Our target is a protein tyrosine phosphatase from the Parcubacteria group. Its site runs from an acidic and greasy helix, D5 to T10, past H26, Q27 and the M47 to D51 loop, across V104, I107, R109 and E136 to A139, to the tail at Y166 to Y171.

Here is the target: MPIPDEVLLTQPWLSHILPFLYVGNHQAALDFDLLRNRRIKRMITLMQTDDASIDAVCRQLGISRKQFLIPDGWFEDREGIVCSLLHWIHEGRQAKEAVLVHCVASISRSPALILAYCVWSGMPIEEAMRLIGIHEPAAPVPRTLESFLKCIDCKLPPGYREWFHYRRFGY

And here is our starting minibinder: GRRLREALNRLVQTAGSAYRDARRALRRELERRGASPEEIKRALRELRYAFAEALDRSFNAIVEGFRAQ

Here is the predicted structure of the unmutated complex.
Amino acid sequence: MPIPDEVLLTQPWLSHILPFLYVGNHQAALDFDLLRNRRIKRMITLMQTDDASIDAVCRQLGISRKQFLIPDGWFEDREGIVCSLLHWIHEGRQAKEAVLVHCVASISRSPALILAYCVWSGMPIEEAMRLIGIHEPAAPVPRTLESFLKCIDCKLPPGYREWFHYRRFGY
Amino acid sequence: GRRLREALNRLVQTAGSAYRDARRALRRELERRGASPEEIKRALRELRYAFAEALDRSFNAIVEGFRAQ
């Protein structure tokens, strides 16, 4: 069922990508009932700045939280943080613990990390792109996705710029 | 702190209202011009992503402004 366009900016929003993996926006990361009802156990925050209110919600629910303070767009990862996050998502999968990956709007950074996880874990790139598409607003900026994929020695998929253009503009 | 949280809450509320108004105005204007459903859908998608990028920039600017104090 399609979600109204304005929900992205004004309400908690998340999508169920894999049995253990959700993508969502900043408002979803602050929503106590949503996080509890989805049994979220691990959270990854991909924002340029930290919001301590997220940490307070996580403490109340016993959610383990990691963050990577990055802009949307190009970034450097000299410390290997992306790969450590991919391993942490995988630990959640193996423990059957639900993982939420979120950014501000859930359009670029969080879907990009999830796509990187799918490829890193061995999923064909076409399937990974289809899964990201379950989250209707997902349209990772090419340079953002390139930054994540570079951490796993992977290049932007063939046809990605066409897919991105279609997601953003409808043609 | 509390002042930062209040500023971020105001940002979300203001952006939501501005987005709804802008979306309504754009749809009305395109309908008045006789735009096709596909043209309207494309324009509204562009508006969505422009607002999402502006929201991210405003969020960061507010937090940086408080850190600079």

Every structure and outcome here is a computed prediction, untested by experiment. Each trial modifies the best design so far, the template. Replaced residues are the binder's, and the partners they touch are the target's.

We begin with Y49D/L55F/F59Q. Y49 lies against I107, A139 and R168 and hydrogen-bonds to the P137 backbone, L55 touches V104, and F59 touches H26 and V104. This variant is predicted to lose much affinity. No reliable pose emerges, perhaps because polar groups replace aromatic rings on largely nonpolar surface.

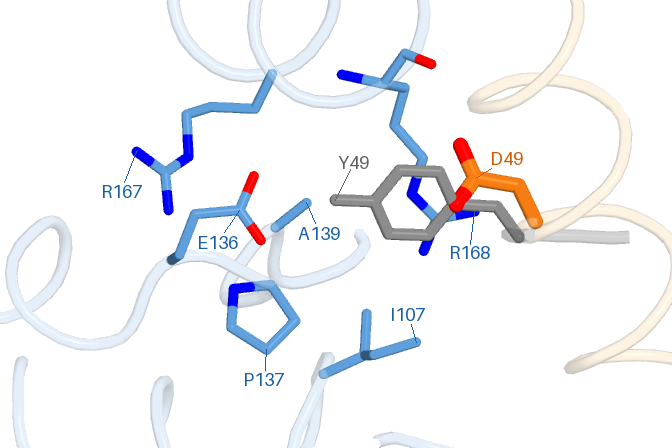
Y49D, overlaid on the template's pose near I107, P137, A139 and R168, with the old side chain gray, the new orange and target residues blue. Throughout, dashed lines are the polar contacts of just the one model drawn; the description keeps to bonds found in a majority of the models.

Next comes R45D/E53G/L55V. R45 pairs with E136 and bonds to the R167 backbone, E53 pairs with R168, and L55 meets V104. Predicted affinity is sharply down. The placement is uncertain, but an aspartate facing E136 would plausibly be repelled.

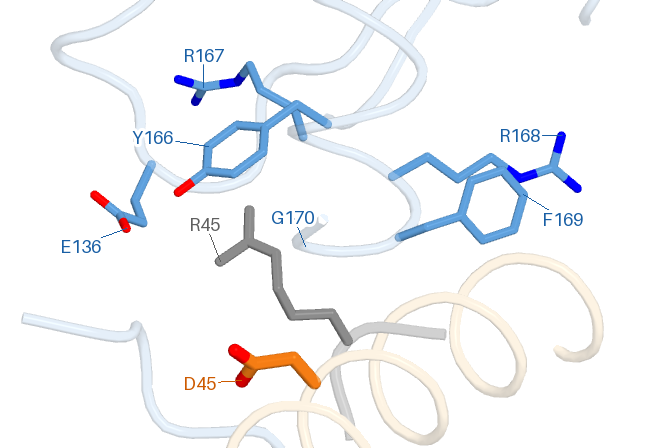
R45D near E136, R167 and R168.

In Y19F/R23F/D56P, Y19 starts out hydrogen-bonded to D5 and resting on E6 and L9, while R23 pairs with D5 and D56 with R109. Basically, this pushes predicted binding far downward. There is no dependable pose; lost charge pairs and a proline within helix 2 are both suspects.

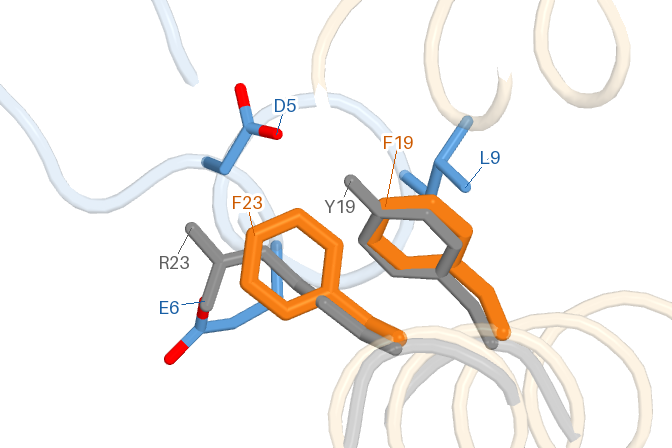
Y19F/R23F, overlaid on the template's pose beside D5, E6 and L9.

R45Q/E53S/D56A changes the partners of E136, R168 and R109. The variant is expected to lose a great deal of affinity. Again the binder finds no convincing position, suggesting that these salt bridges matter collectively.

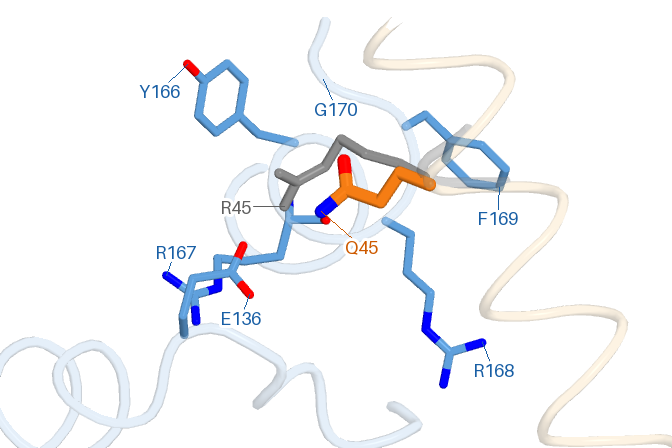
R45Q near E136, R167 and R168.

Now take L8T/E53R. The binder's L8 grazes D51, and E53 pairs with R168. Modelled affinity is down. T8 makes no lasting contact, R53 probably repels nearby R168, and the binder's R45 loses its bridge to E136.

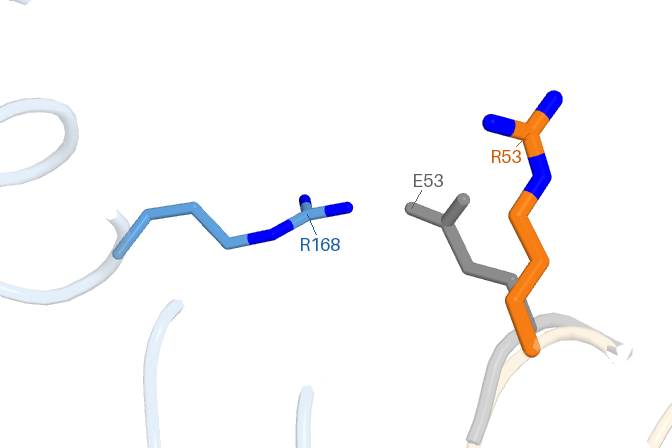
E53R beside R168.

Y19F/L55G/E64D alters the tyrosine bonded to D5, the leucine on V104 and a glutamate with no steady partner. This pushes predicted binding downward. F19 loses the hydrogen bond and L9, G55 only brushes L9, and D64 stays unengaged. Thinner packing and a helix-loosening glycine could explain it.

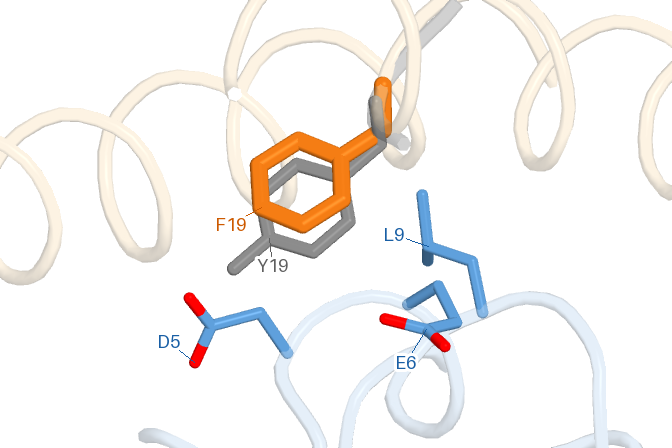
Y19F with D5, E6 and L9.

Then we have V12Y/E38R/E64R. V12 touches Q27, and neither glutamate has a steady partner. The variant gains substantially in predicted affinity and becomes the template. Y12 keeps Q27 while packing against and hydrogen-bonding to H26. R64 reaches Q48 and T49, the binder's N60 adds a bond to T49, and R38 remains free. Longer polar side chains seem to reach unused surface, though we cannot divide the credit.

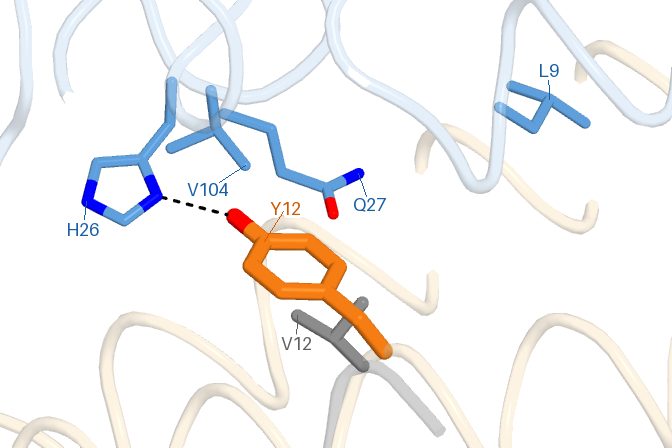
V12Y near H26 and Q27.

For R23H/E46L/V63H, R23 currently pairs with D5 and E6, E46 rests on F169, and V63 on T49. Computed affinity drops steeply. L46 and H63 keep their partners, but H23 disengages, and the binder's E53–R168 and N60–T49 links disappear. Those combined polar losses may be responsible.

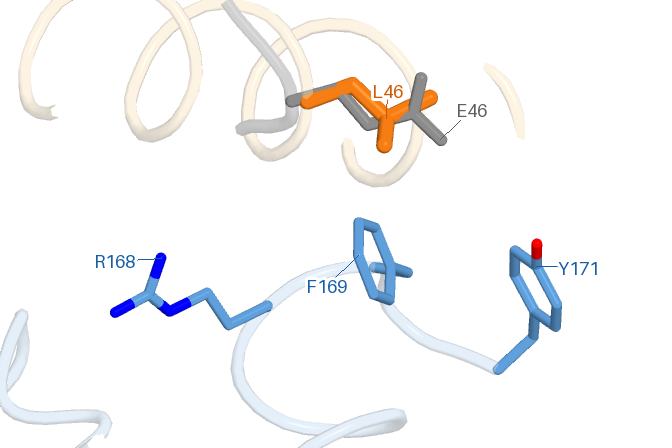
E46L near R168, F169 and Y171.

In G16L/Y49R/N60E, G16 barely reaches T10, Y49 sits among I107, A139 and R168, and N60 bonds to Q48 and T49. The set drives predicted binding far downward. No trustworthy pose results; arginine beside R168 is one possible conflict.

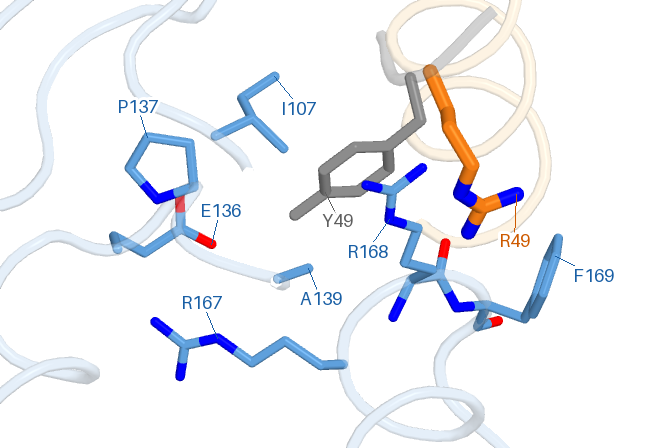
Y49R, overlaid on the template's pose near I107, A139 and R168.

L4I/L44P/Y49A changes that same tyrosine, plus leucines skimming D51 and D5 respectively. This variant is predicted to lose much affinity. I4 has no stable contact, P44 still skims D5, and A49 retains only R168. Losing the ring's packing and the P137 bond probably hurts, and proline may distort the helix.

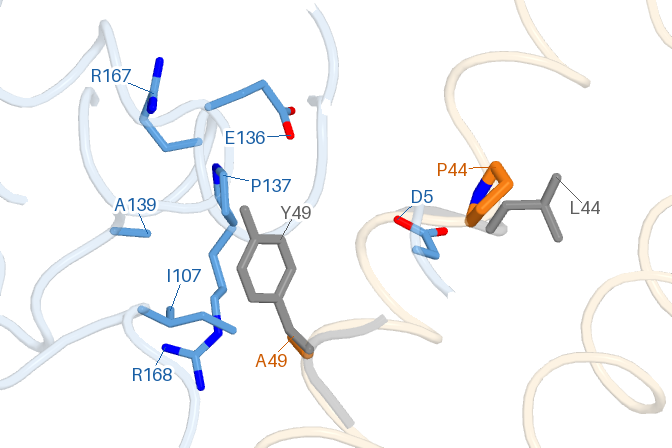
Y49A/L44P with D5, I107, P137, A139 and R168.

Next is G16A/E46R/R67E. G16 grazes T10, E46 lies on F169, and R67 brushes T49 and D50. Predicted affinity is up, so we carry all three forward. A16 now packs against T10, R46 keeps F169, and E67 just brushes D50. Alanine may both fill a gap and steady helix 1.

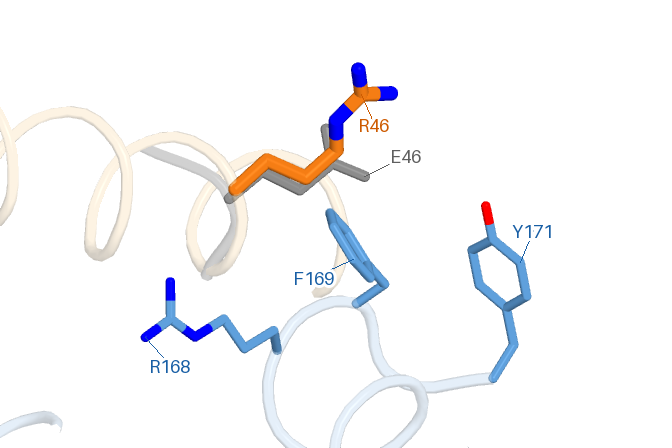
E46R near R168, F169 and Y171.

Y12F/R46E/E67R changes the tyrosine bonded to H26 and restores the earlier residues on F169 and near D50. This moves expected binding downward. F12 packs against T10, H26 and Q27 but cannot make the hydrogen bond, E46 keeps F169, and R67 grazes T49. The missing hydroxyl is a plausible cause, as are the reversions.

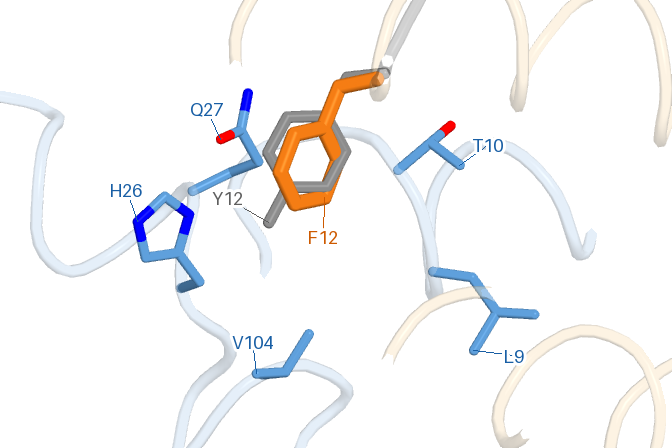
Y12F among T10, H26 and Q27.

With E53M/V63L, we change the partner of R168 and a valine on T49. The variant loses affinity in the prediction. M53 disengages, L63 spreads across T49 and D51, and the binder's N60 loses its bonds to Q48 and T49. Perhaps the bulkier leucine disturbs the fit against this loop.

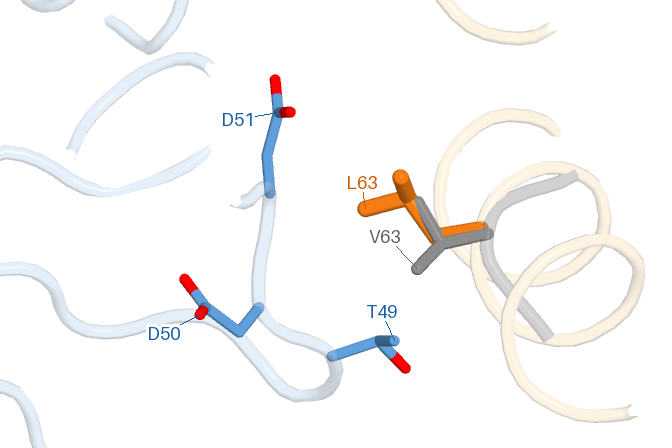
V63L beside T49, D50 and D51.

Consider Y19I/R42Y. Y19 bonds to D5 and packs against D5, E6 and L9, while R42 touches Y171. Modelled affinity is up, and this becomes the template. I19 keeps the packing without the bond, which therefore looks dispensable. Y42 hydrogen-bonds to Y166 and lies against Y166, F169 and G170, and the binder's R46 gains a bond to the F169 backbone. A closer fit to the aromatic tail likely helps.

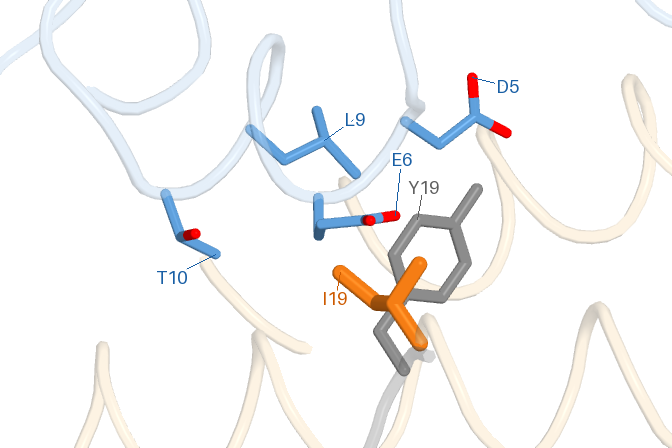
Y19I with D5, E6, L9 and T10.

R23T/E53L/V63A changes the residues meeting D5, R168 and T49. Basically, predicted binding goes nowhere, and the template stays. T23 and L53 both disengage, while A63 keeps T49. New packing, of the binder's F59 on T49 and D51 and its L55 on V104, may compensate. Apparently neither lost salt bridge is indispensable here.

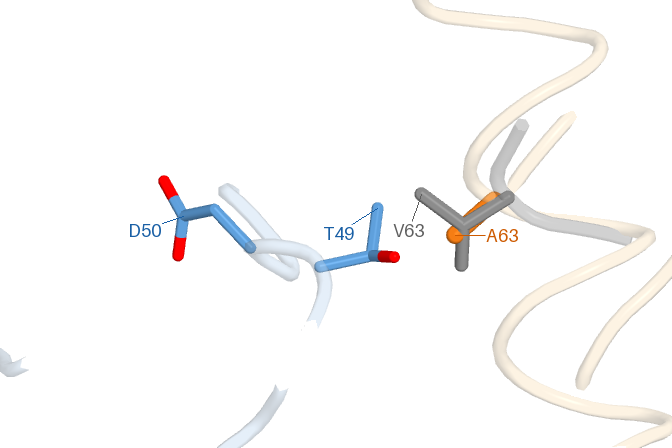
V63A beside T49 and D50.

In N60Q/R64Y, N60 starts bonded to Q48 and T49, and R64 lies against both. The variant is predicted to lose affinity. Q60 holds only Q48, and Y64 scarcely reaches T49, so the grip on this loop probably loosens.

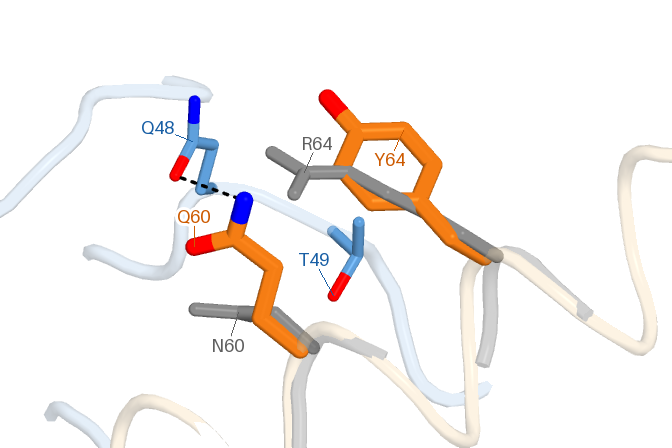
N60Q/R64Y with Q48 and T49.

The best design overall carries V12Y/G16A/Y19I/E38R/R42Y/E46R/E64R/R67E. Its interface is confidently modelled, with R38 now also bonding to the target's Y166, and its predicted binding is far stronger than at the start.

Here is its sequence: GRRLREALNRLYQTAASAIRDARRALRRELERRGASPREIKYALRRLRYAFAEALDRSFNAIVRGFEAQ

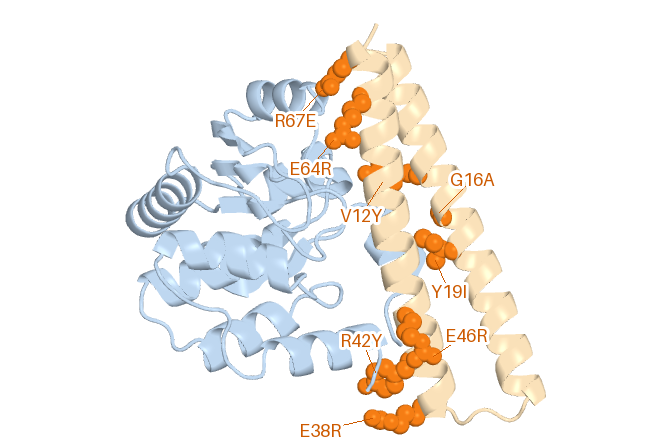
The final complex, with the target pale blue, the binder pale orange and side chains differing from the start as orange spheres.

So what does this target want? Bearing in mind that replacements always came in groups, the predictions favor tyrosines that both pack and hydrogen-bond: at binder position 12 against H26, 42 against Y166, and 49 by I107 and P137. They favor alanine at 16 against T10, isoleucine at 19 against L9, and phenylalanine at 59 over V104. The Q48 and T49 loop suits the binder's N60 and R64, with a small residue at 63, and F169 suits arginine at 46.

They also favor matched charges: the binder's R45 and R48 toward E136, R5 toward D51, and D56 toward R109. The bridges from positions 23 and 53 seem more negotiable. They argue against shrinking or charging position 49, placing like charges opposite E136 or R168, putting proline or glycine inside helix 2, and adding bulk at 63.